# Mutating an antibody Fv against a DUF167 domain-containing protein

The target is a DUF167 domain-containing protein, with this sequence: MSLDVLVKPGSKHPGLSEEDGMLVLRVRERAIEGAANEACIRALAAAYGVAPSAVALVRGARARRKHFAIRVREKTKGRS

The starting Fv, numbered sequentially along each chain: VH: DVQLQESGPSLVKPSQTLSLTCSVTGDSVSVGLSSWIRKFPGNRLEYMGYVILKNEKYYNPSLKSRISITRDTSKNQYYLDLNSVTTEDTATYYCANRGYEYWGQGTLVTVSA VL: DIVLTQSPATLSVTPGNSVSLSCRASQSVESSLHWYQQKSHESPRLLIKFASELFSGIPSRFSGSGSGTDFTLSINSVETEDFGMYFCQQVDYLPPTFGGGTKLEIK

A model of the two together, with the target as the first chain:
Amino acid sequence: MSLDVLVKPGSKHPGLSEEDGMLVLRVRERAIEGAANEACIRALAAAYGVAPSAVALVRGARARRKHFAIRVREKTKGRS
Amino acid sequence: DVQLQESGPSLVKPSQTLSLTCSVTGDSVSVGLSSWIRKFPGNRLEYMGYVILKNEKYYNPSLKSRISITRDTSKNQYYLDLNSVTTEDTATYYCANRGYEYWGQGTLVTVSA
Amino acid sequence: DIVLTQSPATLSVTPGNSVSLSCRASQSVESSLHWYQQKSHESPRLLIKFASELFSGIPSRFSGSGSGTDFTLSINSVETEDFGMYFCQQVDYLPPTFGGGTKLEIK
Repeated sequence: MSLDVLVKPGSKHPGLSEEDGMLVLRVRERAIEGAANEACIRALAAAYGVAPSAVALVRGARARRKHFAIRVREKTKGRS
Repeated sequence: DVQLQESGPSLVKPSQTLSLTCSVTGDSVSVGLSSWIRKFPGNRLEYMGYVILKNEKYYNPSLKSRISITRDTSKNQYYLDLNSVTTEDTATYYCANRGYEYWGQGTLVTVSA
Repeated sequence: DIVLTQSPATLSVTPGNSVSLSCRASQSVESSLHWYQQKSHESPRLLIKFASELFSGIPSRFSGSGSGTDFTLSINSVETEDFGMYFCQQVDYLPPTFGGGTKLEIK
């Protein structure tokens, strides 16, 4: 599963939300490469109920618009 | 500080649609991007499905095309509709976040003629 | 669907003794297994995430171990408040599935 996420760093209210059909992830970390990306991975893992190792940053390591892949295993195709 | 609460009818007749609401209070809409789980008599738990975005949904194949999960982000609510219920759908229905850290209190729904 | 088999179905223990509860998966779920406690008329309470990660606020007498298909929940020095139902859940494959539960009761 692939996700486009708009990251809003430096937030007092971290979390994942949907805004106008876009996935928005607020993190407490400033927009730095390592810590902000790691925070996004952990937040997405928690939101999707998967281990952090199932979440990979594909593109946008230095950008607010990031692309993640989430490993999802299922008996049927994802979206019903 | 995050709370989930199920609401809806406790009694539904066979062939009707079971409709439940999960209300989320506290912080973060991401907690409201949550799951429905039910517990049958005899302690069997079944994962029903989730909704995260308008077009990001998953339904357990065991429920076939009978299930629909939707949400209203302006109200911090998400909804379960289960069509064409039978007595086998009698269960306690829970909502929980995708990380399973927060659960509602559960609501018993009895399907009976 | 991945079947989780919990054993024993009922476990009788004297408070102060230690116990282990088993959960076996029909295929590997790696470490994507959670443990819950559920007491009568209450919602499930998350105890252990991802086989071995103790959830915040859960007493340290609880611990989890295992990976692949064979998982164990251990309770050191059982207290009277620990009696109730225990469920495992795999979250590696959709749909997530639950074990049938182990009832922990006073001997």

Nothing here is measured: all structures and binding effects are computational predictions.

## Round 1: VH R98G

VH Arg98, in CDR-H3, rests against target Tyr48 and hydrogen bonds to its backbone. The R98G variant's affinity is estimated to be close to that of the starting Fv, which remains the lead.

VH Gly98 only grazes target Ala46 and Gly49, and the salt bridge from VH Arg71 to target Glu18 disappears. Meanwhile, CDR-H2 finds new contacts with target Leu16, Gly21 and Ala47, which may offset the losses.

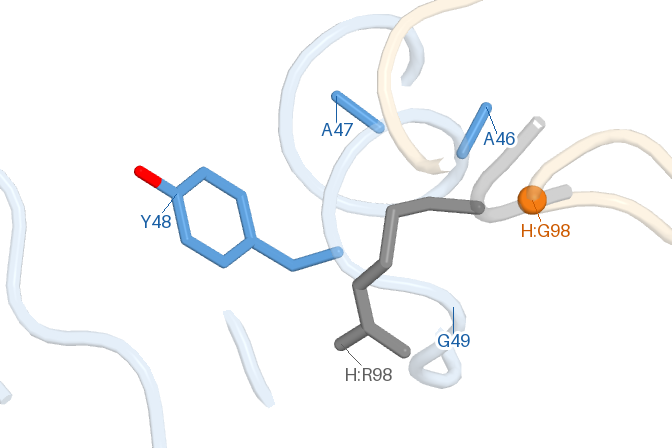
VH R98G beside target Ala46 to Gly49, with the old side chain in gray, the new residue in orange and the target in blue. Dashes in these pictures mark polar contacts in a single prediction; a bond that most other predictions lack is treated as absent in the text.

## Round 2: VH S30T and K54F

VH Ser30 in CDR-H1 brushes target Leu16, and VH Lys54 in CDR-H2 hardly reaches target Glu18. In the prediction, the double mutant seems to bind more strongly than the current lead, so both mutations carry forward.

VH Phe54 lies against target Glu18, Gly21, Met22 and Leu23 and makes a backbone hydrogen bond to Glu18, while VH Thr30 has no lasting contact. The pose shifts: VH Leu33 forms a backbone-to-backbone hydrogen bond with target Ala47, and VH Arg98 leaves target Tyr48. A ring covering these strands is a plausible source of the gain, though neither mutation is tested alone.

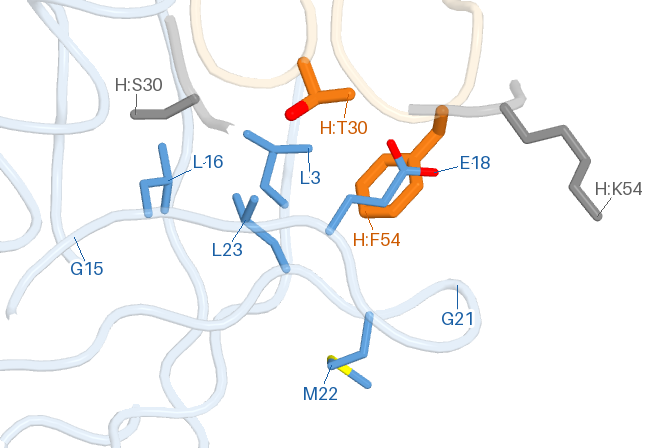
VH K54F and S30T near target Leu16, Glu18, Gly21, Met22 and Leu23.

## Round 3: VL Q27E and F50Y

VL Gln27 in CDR-L1 hydrogen bonds to target Lys75, and VL Phe50 in CDR-L2 sits on target Val50 and Ala51. Engineered into the current lead, the pair is predicted to roughly preserve binding, and neither mutation is kept.

VL Glu27 makes a salt bridge with target Lys75, which VL Ile2 now touches too. VL Tyr50 retains the ring's packing and hydrogen bonds to the backbone of target Val50 and Ala51. These bonds may earn little because polar groups must give up water to form them, or the mutations may offset each other.

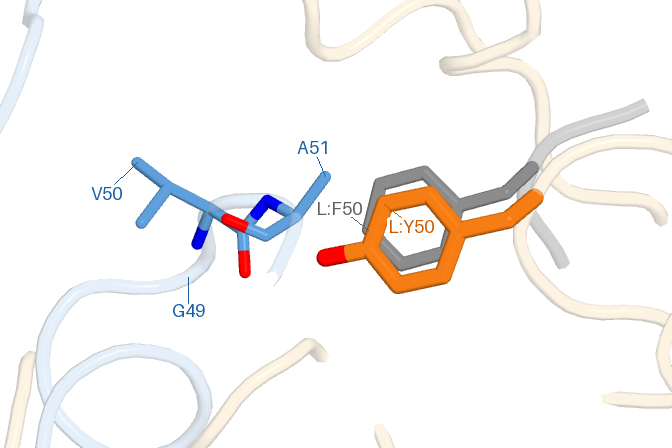
VL F50Y beside target Gly49, Val50 and Ala51.

## Round 4: VL E30D and V91T

VL Glu30 in CDR-L1 forms salt bridges with target Arg71 and Arg73, while VL Val91 in CDR-L3 just skims target Gly49. Next to the current lead, this variant is predicted to bind worse, and it is dropped.

VL Asp30 pairs only with target Arg73, and VL Thr91 remains marginal. VH Phe54 also loses its hydrogen bond to target Glu18. Aspartate, one carbon shorter than glutamate, may be unable to span both arginines, although V91T could share the blame.

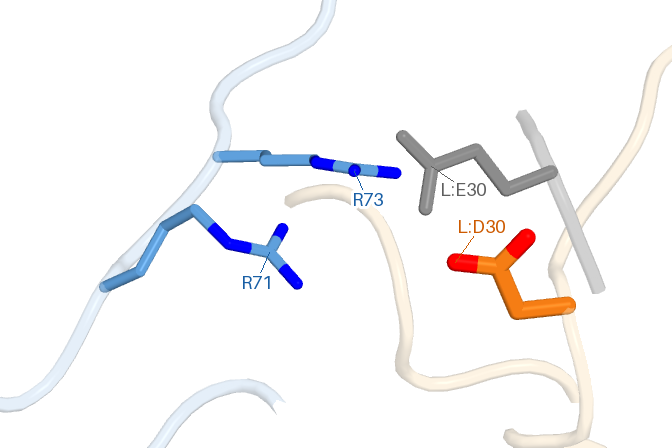
VL E30D with target Arg71 and Arg73.

## Round 5: VH R98F

In the current lead, VH Arg98 makes only glancing contact with target Ala46. According to the structural model, R98F sharply decreases binding, so the arginine stays.

No reliable pose emerges, leaving no contacts to interpret. Since glycine is tolerated here in the starting Fv, the trouble may be fitting a rigid ring more than losing the arginine.

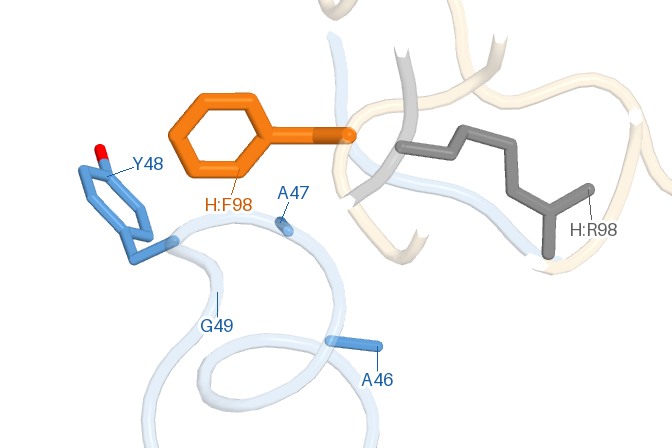
VH R98F with target Ala46, Ala47, Tyr48 and Gly49.

## Round 6: VL F50W

This mutation enlarges the ring of VL Phe50, which covers target Val50 and Ala51. The variant's predicted engagement with the target likely remains steady, and the lead is unchanged.

VL Trp50 keeps both contacts and extends to target Gly49, while VH Phe54 loses its hydrogen bond to target Glu18. There appears to be room for a bigger ring, but no net reward.

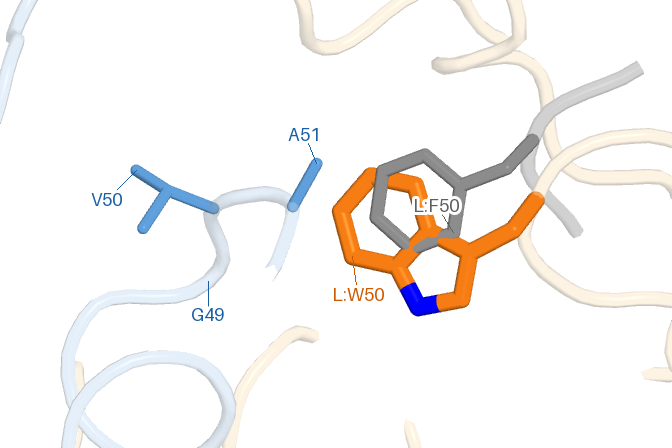
VL F50W against target Gly49, Val50 and Ala51.

## Round 7: VH L33A

VH Leu33, in CDR-H1, leans on target Tyr48 and shares a backbone hydrogen bond with target Ala47. The L33A variant's affinity is estimated to be lower than that of the current lead, and it is discarded.

VH Ala33 has no stable contact, and VH Arg98 returns to target Tyr48 without making up the difference. Alanine could form the same backbone bond, so its loss suggests that a longer side chain helps hold the loop against the target's helix.

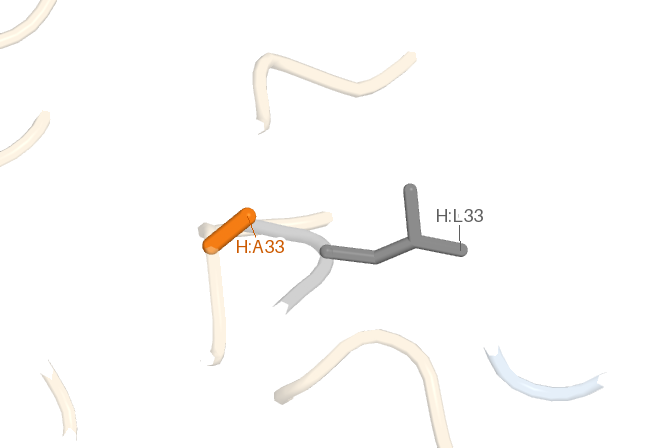
VH L33A, with the old binder overlaid on the new pose and no target residue near enough to draw.

## Round 8: VL Y93K

VL Tyr93, in CDR-L3, lies against target Arg73. In the model, the Y93K variant seems to bind far less strongly than the current lead, so the tyrosine stays.

The complex has no dependable pose, so any explanation rests on chemistry. An aromatic ring is a good partner for arginine, whereas lysine removes that surface and brings positive charge toward a loop carrying target Arg71, Arg73 and Lys75.

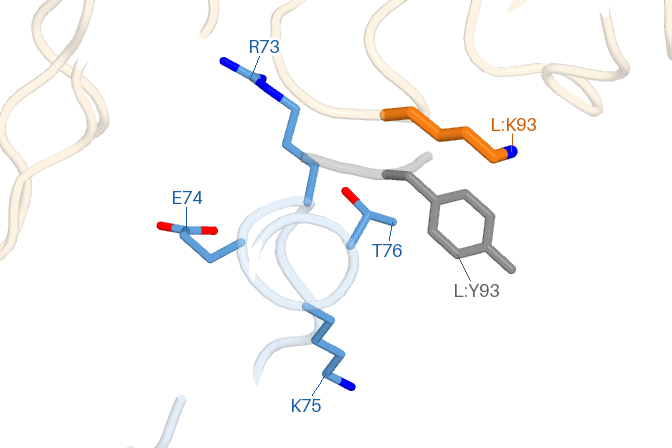
VL Y93K with target Arg73, Glu74, Lys75 and Thr76.

## Round 9: VL F50Y

Here F50Y comes alone, adding a hydroxyl to the VL ring that rests on target Val50 and Ala51. Engineered into the current lead, it is predicted to loosen binding and is not kept.

VL Tyr50 again hydrogen bonds to the backbone of both residues, but packs only on Ala51. Across the interface, VH Leu33 loses target Ala47 and Tyr48, and VH Leu53 loses Tyr48, despite new VH contacts elsewhere. Satisfying the hydroxyl may pull the Fv out of position. The comparison with round 3 suggests that VL Q27E compensates there.

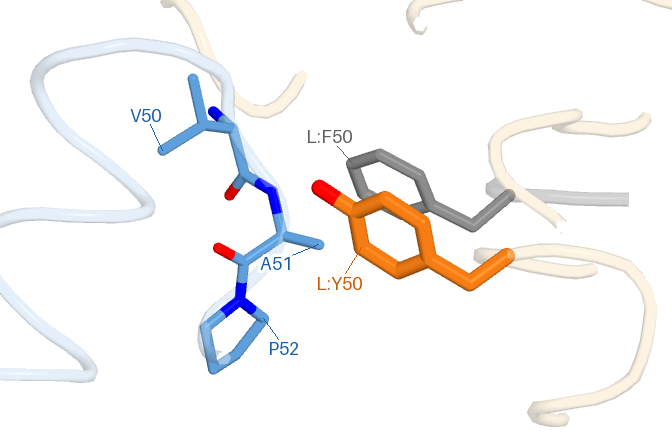
VL F50Y beside target Val50, Ala51 and Pro52.

## Round 10: VH L53F

VH Leu53, in CDR-H2, touches target Leu23 and Tyr48. Next to the current lead, the L53F variant is predicted to bind much better, and it becomes the new lead.

VH Phe53 keeps both contacts and adds target Leu16 and Ala47. The larger ring probably fills a hydrophobic patch between the target's strands and helix that leucine only partly covers. As the sole mutation, it can take the credit.

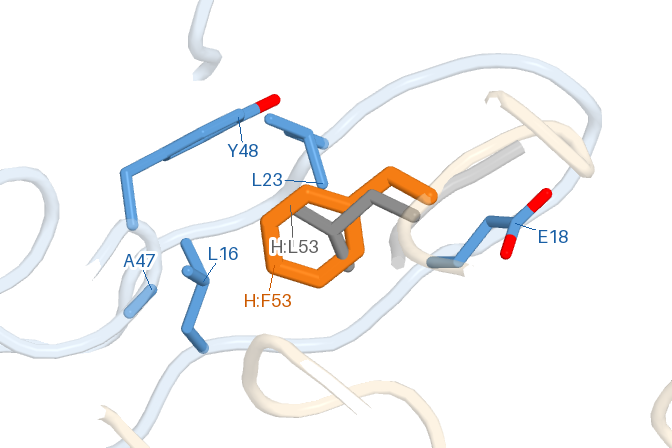
VH L53F among target Leu16, Glu18, Leu23, Ala47 and Tyr48.

## Round 11: VH F54V

VH Phe54 covers target Glu18, Gly21, Met22 and Leu23, with a backbone hydrogen bond to Glu18. According to the structural model, F54V greatly decreases binding, so the phenylalanine stays.

VH Val54 makes no persistent contact, and VH Phe53 slips off target Leu16 and Ala47, although VH Val31 picks up target Leu16 and Ser17. Valine is hydrophobic but short, and the original lysine also made little contact, so the position seems to need a broad nonpolar surface.

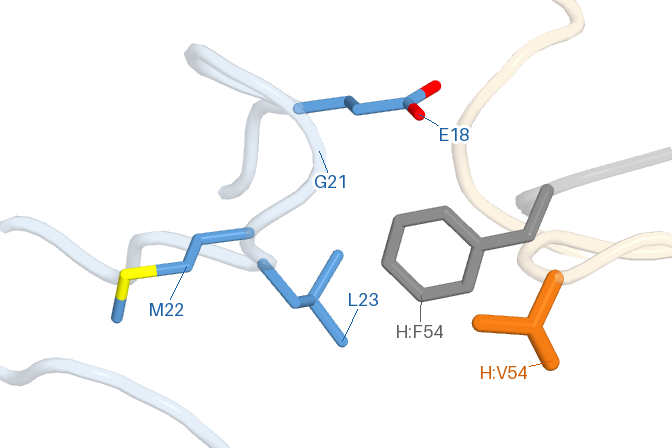
VH F54V near target Glu18, Gly21, Met22 and Leu23.

## Round 12: VL E30K and F50G

VL Glu30 pairs with target Arg71 and Arg73, and VL Phe50 sits on target Val50 and Ala51. The double mutant's predicted engagement likely fades by a wide margin, and both mutations are dropped.

VL Lys30 touches target Arg71 but puts positive charge near both arginines, while VL Gly50 loses hold of the target. A new hydrogen bond from VL Tyr93 to target Arg73 does not rescue it. Repulsion and lost packing are both plausible causes, and this round cannot separate them.

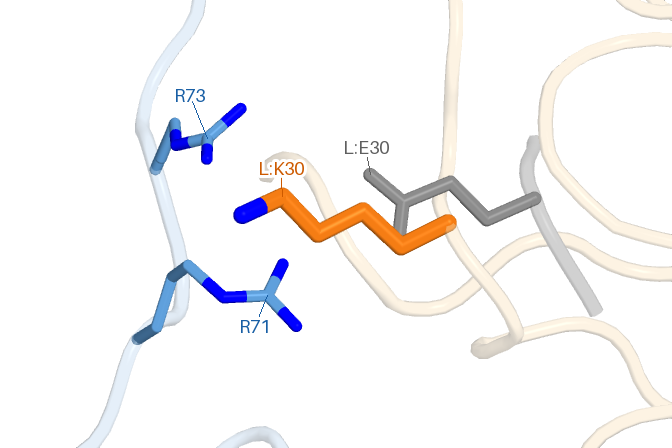
VL E30K with target Arg71 and Arg73.

## Round 13: VH F53I

VH Phe53 contacts target Leu16, Leu23, Ala47 and Tyr48. The F53I variant's affinity is estimated to be far lower than that of the current lead, which stands.

VH Ile53 keeps target Leu23 and Tyr48 and touches Glu18, but misses Leu16 and Ala47. VH Phe54 also loses its hydrogen bond to target Glu18. With leucine and isoleucine both trailing phenylalanine, size and flat shape appear to matter beyond hydrophobicity.

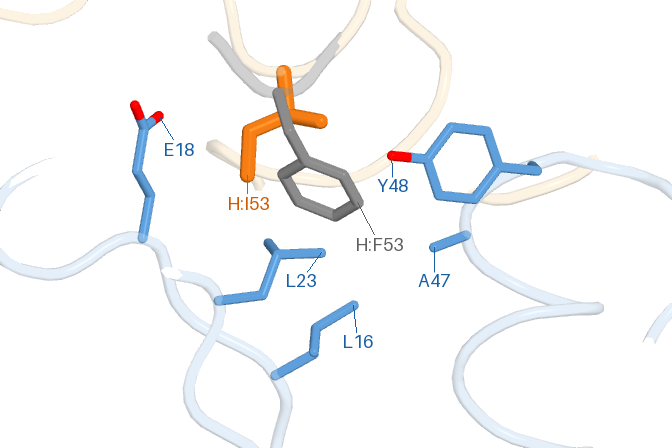
VH F53I among target Leu16, Glu18, Leu23, Ala47 and Tyr48.

## Round 14: VH L33R and VL E53T

VH Leu33 packs on target Tyr48 and bonds through its backbone to target Ala47, while VL Glu53 in CDR-L2 has no regular partner on the target. The modelled double mutant seems to bind more strongly than the current lead, and both mutations carry forward.

VH Arg33 preserves leucine's contacts and adds a hydrogen bond to the backbone of target Tyr48. VL Thr53 stays out of contact. VH Phe53 trades target Leu16 and Ala47 for Leu3 and Glu18, and VH Val31 takes up Leu16. Arginine may suit this spot because its long stem packs while its tip can bond to carbonyls at the helix end. Still, removing the VL charge could contribute, as neither mutation is isolated.

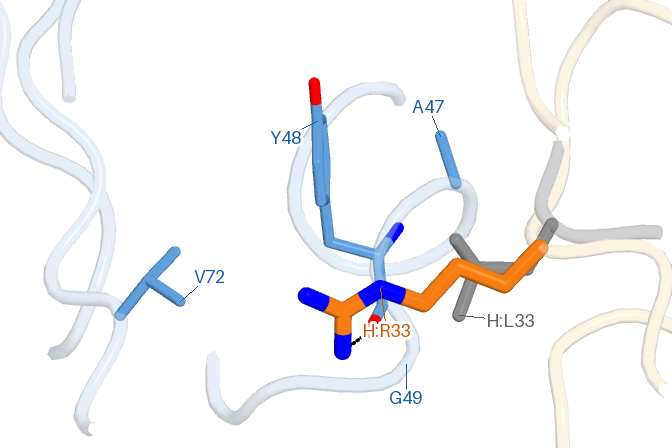
VH L33R near target Ala47, Tyr48, Gly49 and Val72.

## Round 15: VH G32Y

VH Gly32, in CDR-H1, only brushes target Ala47. Engineered into the current lead, G32Y is predicted to loosen binding, so the glycine stays.

VH Tyr32 packs on target Ala47, but VH Phe53 loses target Glu18 and VH Arg98 stops packing on target Ala46. The ring may crowd its neighbors, or the loop may need glycine's backbone flexibility.

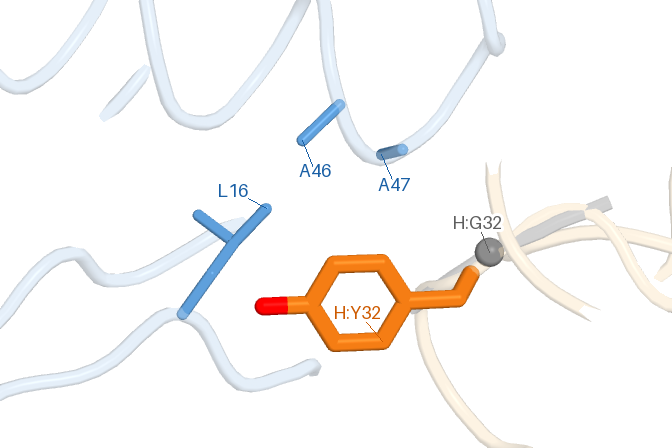
VH G32Y near target Leu16, Ala46 and Ala47.

## Round 16: VH G32Y and R98D

VH Gly32 skims target Ala47, while VH Arg98 now lies against target Ala46 and hydrogen bonds to its backbone. Next to the current lead, the double mutant is predicted to bind worse and is set aside.

VH Tyr32 and Asp98 only graze target Ala47 and Ala46, respectively. Aspartate cannot donate arginine's hydrogen bond, but G32Y already falls short alone, so the cost of R98D is unclear.

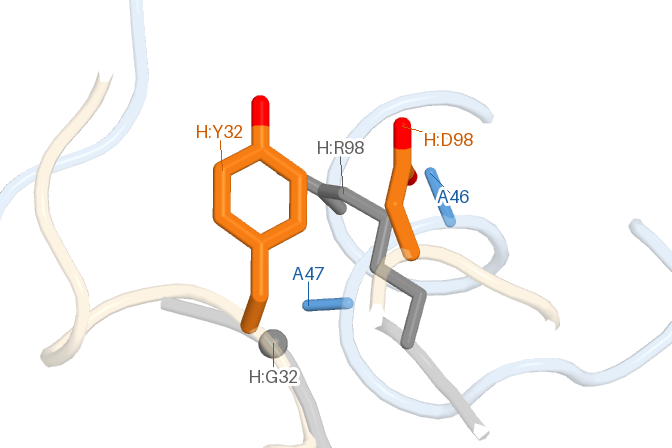
VH R98D and G32Y beside target Ala46 and Ala47.

## Round 17: VH G32Y and E101F

VH Gly32 lightly touches target Ala47, and VH Glu101 in CDR-H3 has no consistent target contact. According to the structural model, mutating both strongly decreases binding, and the lead is unchanged.

VH Tyr32 packs on target Leu16 and Ala47, VH Phe101 stays off the target, and VH Arg98 again loses its packing on target Ala46. The drop exceeds that of G32Y alone, which points to E101F in this combination, but the contacts do not explain why.

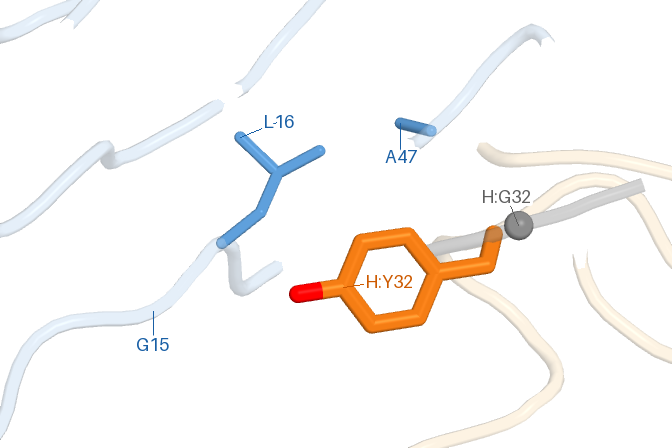
VH G32Y near target Gly15, Leu16 and Ala47.

## The best design and what the target wants

The best design comes from round 14 and carries VH S30T, L33R, L53F and K54F plus VL E53T. It is predicted to bind far better than the starting Fv, with moderate confidence in the modelled interface.

Its sequence: VH: DVQLQESGPSLVKPSQTLSLTCSVTGDSVTVGRSSWIRKFPGNRLEYMGYVIFFNEKYYNPSLKSRISITRDTSKNQYYLDLNSVTTEDTATYYCANRGYEYWGQGTLVTVSA VL: DIVLTQSPATLSVTPGNSVSLSCRASQSVESSLHWYQQKSHESPRLLIKFASTLFSGIPSRFSGSGSGTDFTLSINSVETEDFGMYFCQQVDYLPPTFGGGTKLEIK

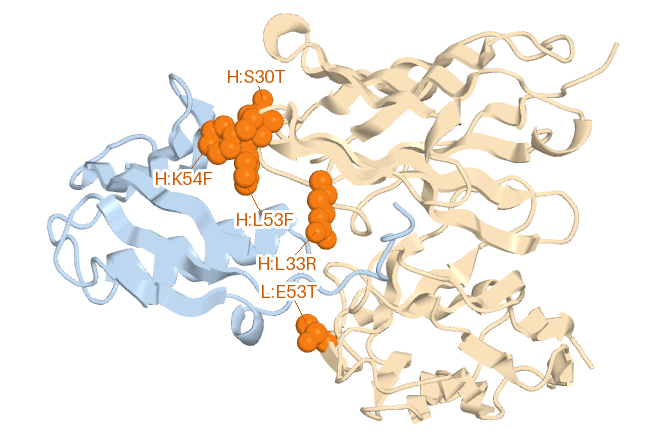
The whole final complex, with the target in pale blue, the binder in pale orange and side chains that differ from the start as orange spheres.

The predictions most clearly favor phenylalanines at VH 53 and 54. The first spans target Leu3, Glu18, Leu23 and Tyr48, and the second covers target Glu18 and Gly21 to Leu23. At the target's helix end, they favor a long side chain at VH 33, with arginine both packing on Tyr48 and bonding to its backbone, and glycine next door at VH 32.

On the VL side, the predictions favor acidic and aromatic partners for the target's basic loop: VL Glu30 for Arg71 and Arg73, and VL Asp92 and Tyr93 for Arg73. VL Leu94 adds backbone bonds to that loop, though it and Asp92 are never varied. Phenylalanine or tryptophan at VL 50 suits target Val50 and Ala51.

The models argue against smaller aliphatic residues at VH 53 and 54, alanine at VH 33, tyrosine at VH 32, phenylalanine at VH 98 and lysine facing the target's arginines. They also discourage adding a contact at the expense of existing ones, as tyrosine alone at VL 50 appears to do.